A nanobody against a MaoC family dehydratase

The binder covers a helix and the neighbouring strands of a MaoC family dehydratase from a Cyclobacteriaceae bacterium, a surface that mixes hydrophobic side chains, charges and accessible backbone. All structures and outcomes here are computed, not measured.

Target sequence: MVSSFAKEAGDMNPLHHDEDIASKSVYKQLIASGPHTTSLLMGAVATRFSEMGPMVGLEFSFRFRKAISASEQIKIELLVVNVTEHARLGGYLVDLRGRIQKEDGTTALGAKGLILLRNN

Starting nanobody: EVQLVESGGGLVQAGDSLRLSCTASGRTFGIFAMAWFRQAPGKEREFVSVIYWLTGRTDYADSVRGRFSISADSAKNTVYLQMNSLKPEDTAVYYCAVELRATLRVTGGGERNYHWGQGTQVTVSS

Predicted complex (target, then binder):
């Protein structure tokens, strides 16, 4: 999944595709690409907030802290830090934070996001 | 810490109605959703209904859709479950759950970071 995602995103960095090169790297195995990990987090936002109503993402920023190996399980955690009613659009501007947490509990990816969530 | 107190369970006959309530107290600032789950003897806990605090949107498990209705009084941090046309199959311990804005969790399996009540028994005799 790591390799196929990177290929579809046009990321042919050998660290995502070539097990021999990856095993000899400092990471010792294949790692997930940046487009892959950011898409996982943004997908989690869409999945959770679309449960409440129609939503669109407006802005996201990411900070890459650590590599994520192809084989490890991750946790995605989201935090709503502010909600502002947008009366003209009939919805809410939701300011959020996100992170991808490695198996050992450390943060691999940090995120800030702004979404528009509508009532219907 | 958040605390959830359920009430309204009991023993009723098939076809009867019950209304469950659950009040969240403590550090409840920033509720994302409140939900009801149930667990019958020998079965896994299953989703029943959810209400999203910000939009008021609701959802139901197929097995209860049309018979159960979830509502909220957000001023009181209270969620209700109106259970109509009860069947023996609805016999279970009903758990209130809350998901806070500060601790949303999504894993590859869709795991949620719920805080749980102690549960209230609903028994529907035929």
């Amino acid at each position: 999944m790591v390799s196929s995602f990177a290929k579809e995103a046009g990321d042919m960095n050998p660290l995502h595709h070539d097990e021999d090169i990856a095993s000899k790297s400092v990471y010792k195995q294949l790692i997930a690409s940046g487009p892959h990990t950011t898409s996982l987090l943004m997908g989690a936002v869409a999945t959770r907030f679309s449960e409440m109503g129609p939503m669109v993402g407006l802005e996201f920023s990411f900070r890459f802290r650590k590599a994520i190996s192809a084989s490890e399980q991750i946790k995605i955690e989201l935090l709503v830090v502010n909600v502002t009613e947008h009366a003209r659009l009939g919805g809410y501007l939701v300011d959020l934070r996100g992170r991808i947490q490695k198996e050992d509990g450390t943060t691999a990816l940090g995120a800030k996001g702004l979404i528009l969530l509508r009532n219907n | 810490e958040v605390q959830l107190v359920e009430s309204g369970g009991g023993l009723v006959q098939a076809g009867d109605s019950l209304r469950l309530s659950c009040t969240a107290s403590g550090r409840t600032f920033g509720i994302f959703a409140m939900a009801w789950f149930r667990q019958a003897p020998g079965k896994e806990r299953e989703f029943v209904s959810v209400i999203y605090w910000l939009t008021g949107r609701t959802d139901y498990a197929d097995s209860v859709r049309g018979r159960f209705s979830i509502s909220a009084d957000s001023a009181k941090n209270t969620v209700y479950l109106q259970m109509n046309s009860l069947k023996p199959e609805d016999t279970a311990v009903y758990y209130c759950a809350v998901e806070l804005r500060a601790t949303l969790r999504v894993t590859g399996g869709g795991e949620r970071n719920y805080h749980w009540g102690q549960g209230t028994q609903v028994t529907v005799s035929s």

Numbering runs sequentially along each chain, without an antibody numbering scheme. Initially, the binder's CDR1 and CDR2 gather around target M52, while CDR3 pairs with the target backbone at I76, L78 and V80 and reaches the helix at R48 and E51. Each candidate is made from the best design so far and compared with it.

1. Q: Would F32H in CDR1 be a predicted gain or loss for binding? A: Neither one. The phenylalanine rests against target R48, F49 and M52, whereas the more polar histidine keeps only M52. The other two contacts seem dispensable, but F32 stays.

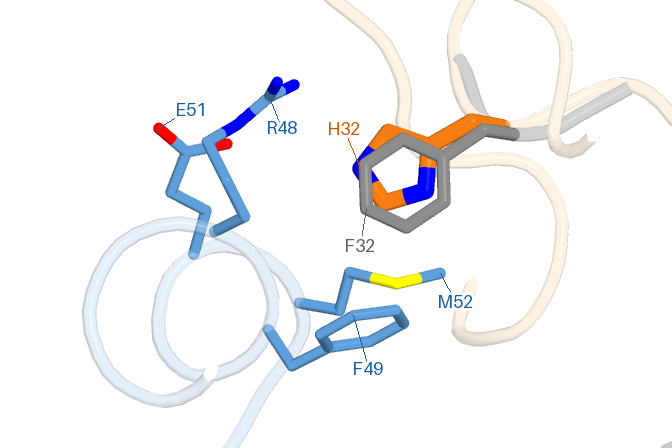
F32H near target R48, F49, E51 and M52, with the old side chain gray, the new one orange and target residues blue. Only one of the repeated predictions is pictured each time, with dashes for its possible hydrogen bonds; the text follows the consensus of the predictions, so the two can differ.

2. Q: With R112Y in CDR3, does the modelled binder become less sticky? A: No, about equally sticky. The arginine forms a salt bridge with target E51 but lies against the like-charged R48. Tyrosine still touches R48 and hydrogen-bonds to E51, so relief from repulsion may offset the lost bridge. R112 stays.

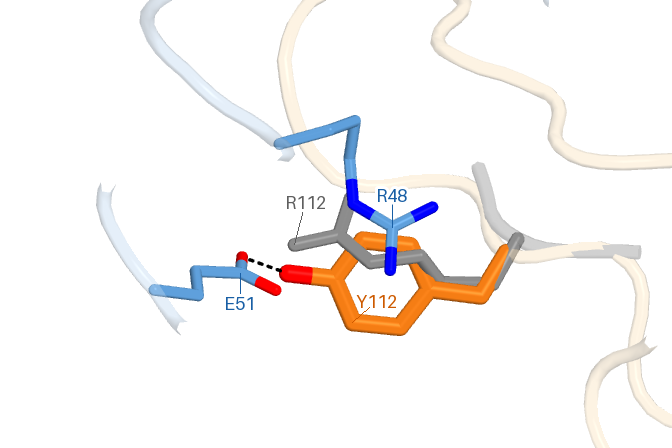
R112Y with target R48 and E51.

3. Q: Would a candidate with R57P in CDR2 and R112N in CDR3 be expected to outcompete the best design so far? A: No, it would plausibly lose by a wide margin. No reliable bound arrangement emerges. Proline cannot supply the arginine's hydrogen bond to the backbone of target S50, and asparagine may be too short to reach target E51. Either could be responsible, and both are dropped.

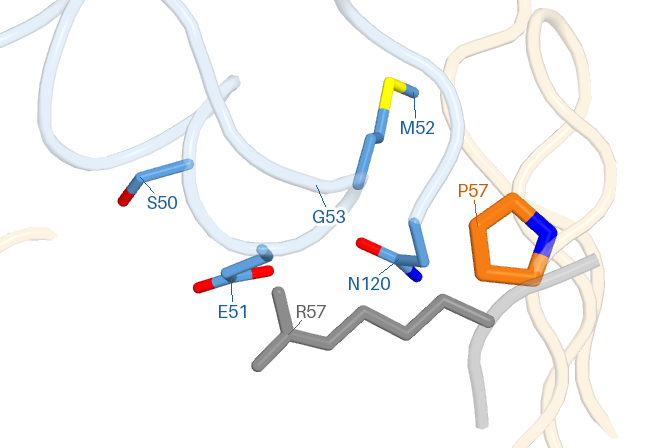
R57P with target S50, E51, M52, G53 and N120.

4. Q: Are T55L in CDR2 and R105I in CDR3 together predicted to strengthen binding? A: Yes, binding appears stronger. Position 55 trades a hydrogen bond to target M52 and contact with L117 for packing against Y92, R118 and N119. Isoleucine 105 lies against target R48, giving up a salt bridge with E77 but also removing a positive charge near K75. Binder R57 loses its bond to target S50. Added hydrophobic contact may outweigh the polar losses, though neither substitution can be credited alone. Both carry forward.

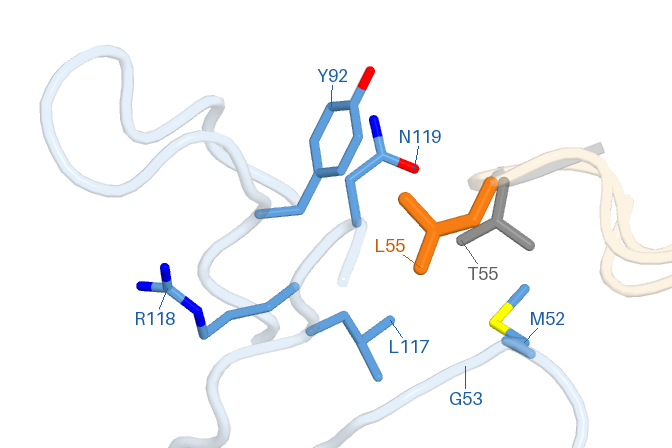
T55L with target M52, G53, Y92, L117, R118 and N119.

5. Q: Would R101Y with A102D, both in CDR3, be a computed gain or loss? A: A gain. Tyrosine keeps the backbone hydrogen bond and packing with target V80 and extends to V83, a nonpolar patch that plausibly suits a ring. Position 102 only grazes target L79 before and after, while binder R57 gains contact with target E51. The pair joins the best design so far.

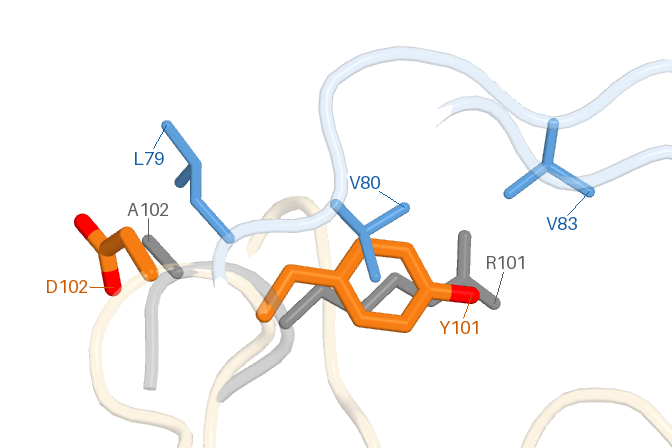
R101Y and A102D with target L79, V80 and V83.

6. Q: With L104F and R112H in CDR3, is the binder predicted to become less sticky? A: Yes, much less. Phenylalanine retains the leucine's contacts with target F49 and L78 and adds R48. Histidine replaces the salt bridge to target E51 with a hydrogen bond and no longer touches R48. These contacts do not readily explain so large a drop, since tyrosine at 112 was tolerated without the bridge. Neither is kept.

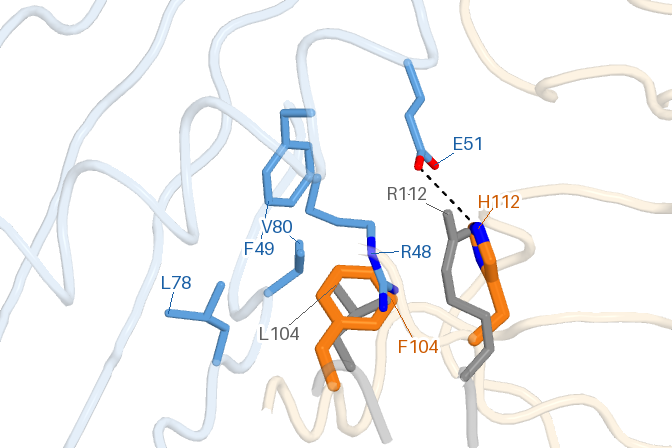
L104F and R112H with target R48, F49, E51, L78 and V80.

7. Q: Would L54F in CDR2 be expected to outcompete the best design so far? A: No, it would plausibly lose heavily. Both side chains touch target M52, V83 and Y92, but binder Y101 and L104 now lose their backbone hydrogen bonds to target V80 and L78. The larger ring may shift the binder enough to pull CDR3 from the strand. L54 stays.

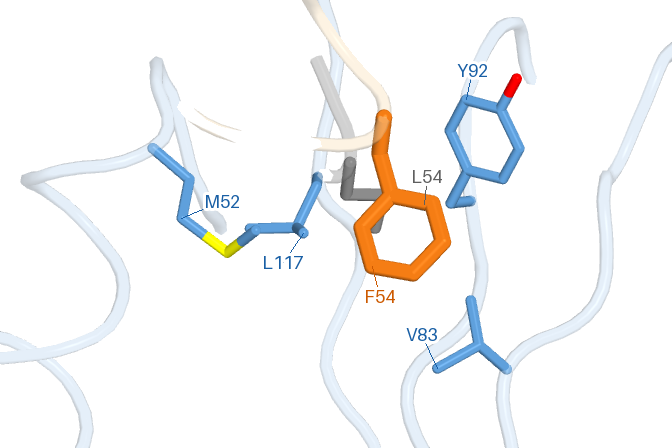
L54F with target M52, V83, Y92 and L117.

8. Q: Is the candidate with Y52N in CDR2 and I105V in CDR3 predicted to bind more strongly? A: No, it appears far weaker. Asparagine keeps contact with target M52 but loses E51, and binder R57 also leaves E51, bonding to the S50 backbone instead. Valine still touches target K75 but lacks the backbone hydrogen bond to R48 that I105 makes in the best design so far. Both may loosen the hold on the helix, and both are dropped.

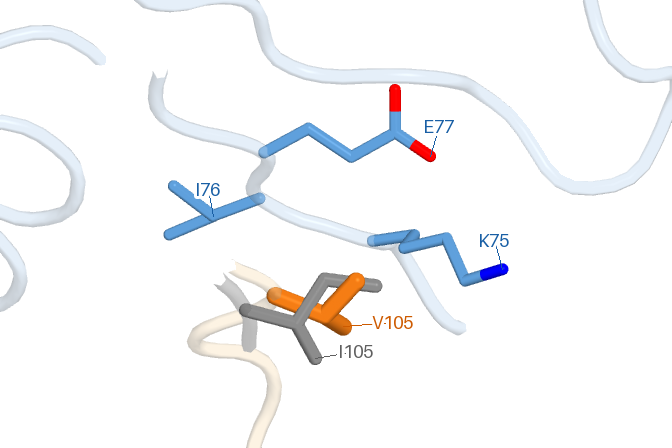
I105V with target K75, I76 and E77.

9. Q: Would R57Y in CDR2 with D102E in CDR3 be a predicted gain or loss? A: A large loss, with no dependable placement of the binder. The arginine lies against target E51 and M52 and bonds to the E51 backbone, while D102 hardly meets the target. That makes position 57 the likelier cause, though it is not isolated. Neither is kept.

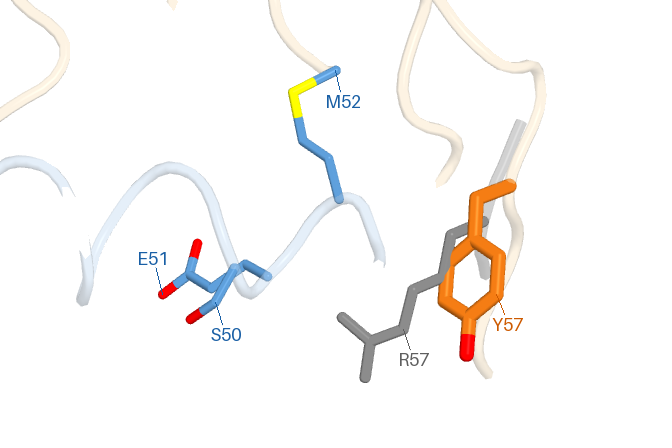
R57Y with target S50, E51 and M52.

10. Q: With R112G in CDR3, does the modelled binder become less sticky? A: Yes, less sticky. Glycine makes no lasting target contact, forfeiting both packing on R48 and the salt bridge with E51. Since tyrosine was tolerated, reaching these two residues seems to matter more than carrying a charge. R112 stays.

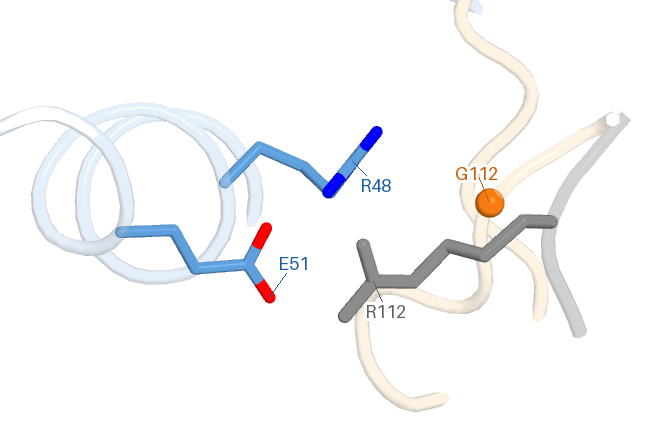
R112G with target R48 and E51.

11. Q: Would Y101G in CDR3 be expected to outcompete the best design so far? A: No, plausibly it would lose. The backbone hydrogen bond to target V80 survives, but packing against V80 and V83 disappears. The side chain appears to contribute beyond backbone pairing, so Y101 stays.

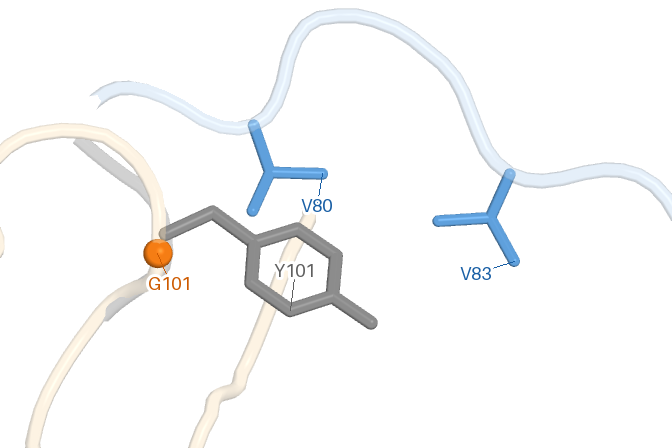
Y101G with target V80 and V83.

12. Q: Are L54N in CDR2 and I105V in CDR3 predicted to strengthen binding? A: No, binding appears far weaker, and the complex cannot be modelled with confidence. Polar asparagine is probably a poor substitute for leucine among target M52, V83 and Y92. However, I105V, near target K75, also featured in candidate 8 and may share the blame. Both are dropped.

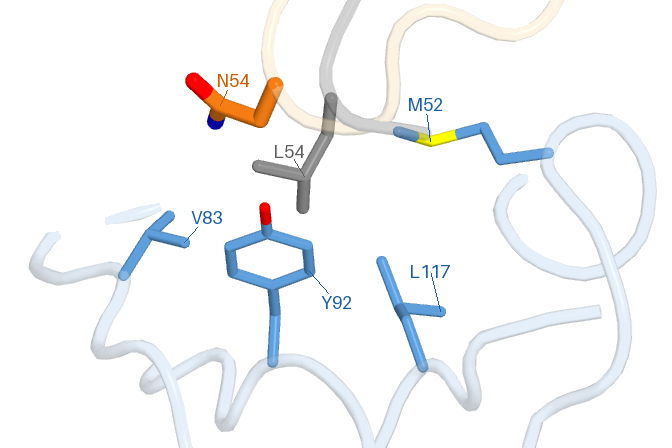
L54N with target M52, V83, Y92 and L117.

13. Q: Would L104Y with R112G, both in CDR3, be a computed gain or loss? A: A large loss, leaving the binder's position uncertain. R112G alone costs less, which suggests that tyrosine adds to the damage, perhaps by crowding the leucine's place against target F49 and L78. Neither is kept.

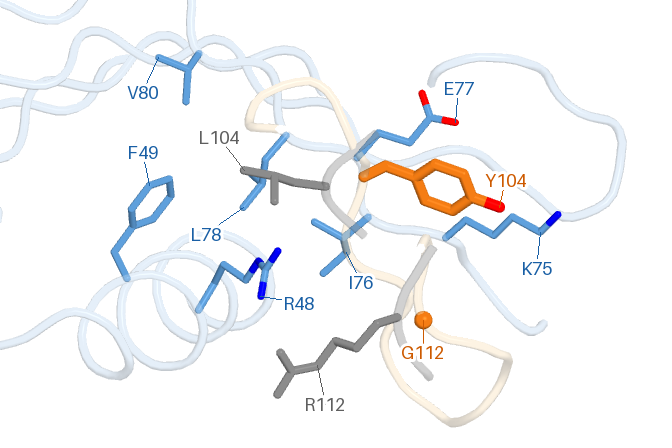
L104Y and R112G with target R48, F49, K75, I76, E77, L78 and V80.

14. Q: With Y101H in CDR3, is the binder predicted to become less sticky? A: Yes, less sticky. Histidine preserves the backbone bond and packing with target V80 but misses V83. Glycine misses it too, so reaching V83 plausibly underlies tyrosine's advantage. Y101 stays.

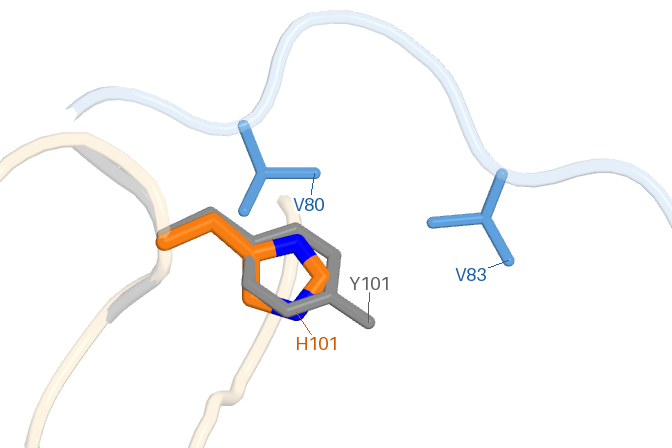
Y101H with target V80 and V83.

15. Q: Would L104I with T107S, both in CDR3, be expected to outcompete the best design so far? A: Plausibly not; they look evenly matched. Isoleucine keeps the packing and backbone bond with target L78 and exchanges F49 for R48. Serine loses the threonine's contact with target I76. These conservative changes seem tolerated together, but are not carried forward.

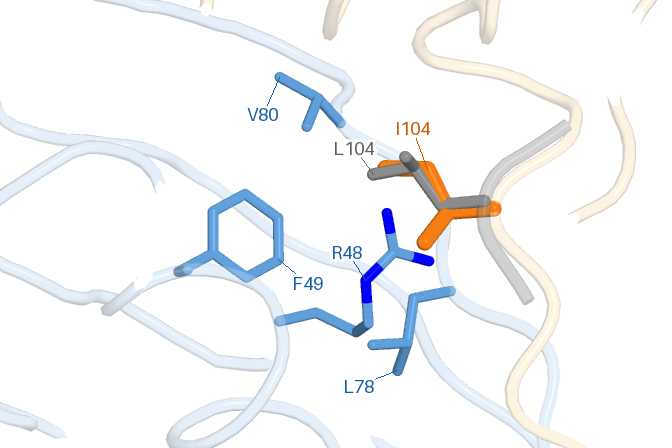
L104I with target R48, F49, L78 and V80.

16. Q: Is V106Y in CDR3 predicted to bind more strongly? A: Yes, it appears far stronger. In the best design so far, the valine only brushes target K75 and I76. Tyrosine lies against A44, T47, R48 and I76 and makes a backbone hydrogen bond with I76. Its ring probably fills space between helix and strand while steadying the backbone pairing. Y106 is kept.

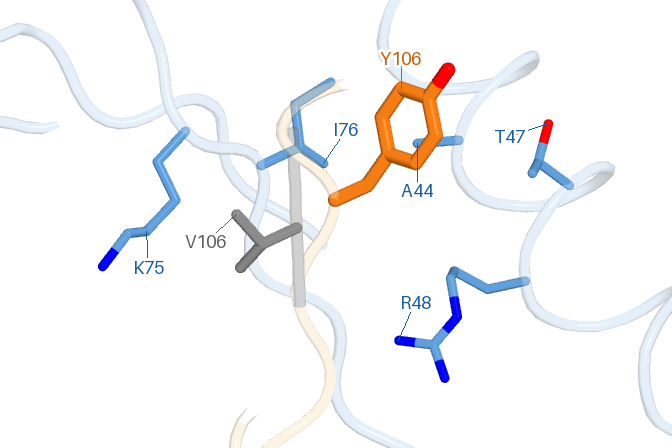
V106Y with target A44, T47, R48, K75 and I76.

The best design overall carries T55L, R101Y, A102D, R105I and V106Y. It has a confidently modelled interface and is predicted to bind far better than the starting nanobody.

Final sequence: EVQLVESGGGLVQAGDSLRLSCTASGRTFGIFAMAWFRQAPGKEREFVSVIYWLLGRTDYADSVRGRFSISADSAKNTVYLQMNSLKPEDTAVYYCAVELYDTLIYTGGGERNYHWGQGTQVTVSS

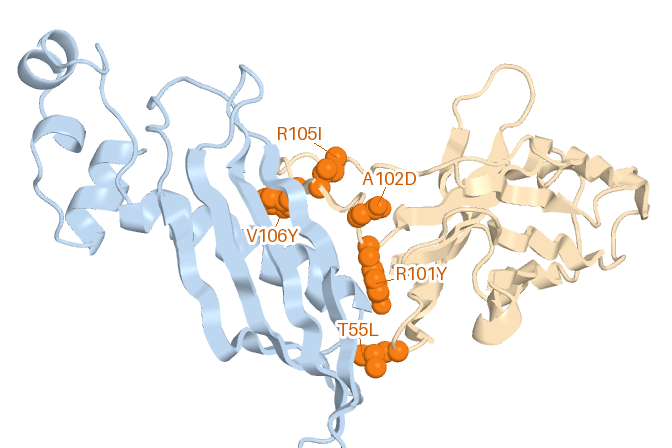
The whole final complex, with the target pale blue, the binder pale orange and side chains that differ from the start as orange spheres.

For this target, the predictions favor a CDR3 whose backbone at 101, 104 and 106 pairs with target V80, L78 and I76. They favor tyrosine at 106 against the helix, tyrosine at 101 reaching target V83, and a medium aliphatic side chain at 104. Binder position 112 needs to reach target R48 and E51, as arginine or tyrosine can, while 32 tolerates histidine.

In CDR2, the predictions favor leucine at 54 among target M52, V83 and Y92. On evidence from paired substitutions only, they also favor keeping binder Y52 and R57 beside target E51 and M52, and combining L55 with I105. They argue against phenylalanine at 54, glycine at 112, and glycine or histidine at 101. Asparagine at 54, aromatic rings at 104 and valine at 105 are suspect too, though none is tested alone.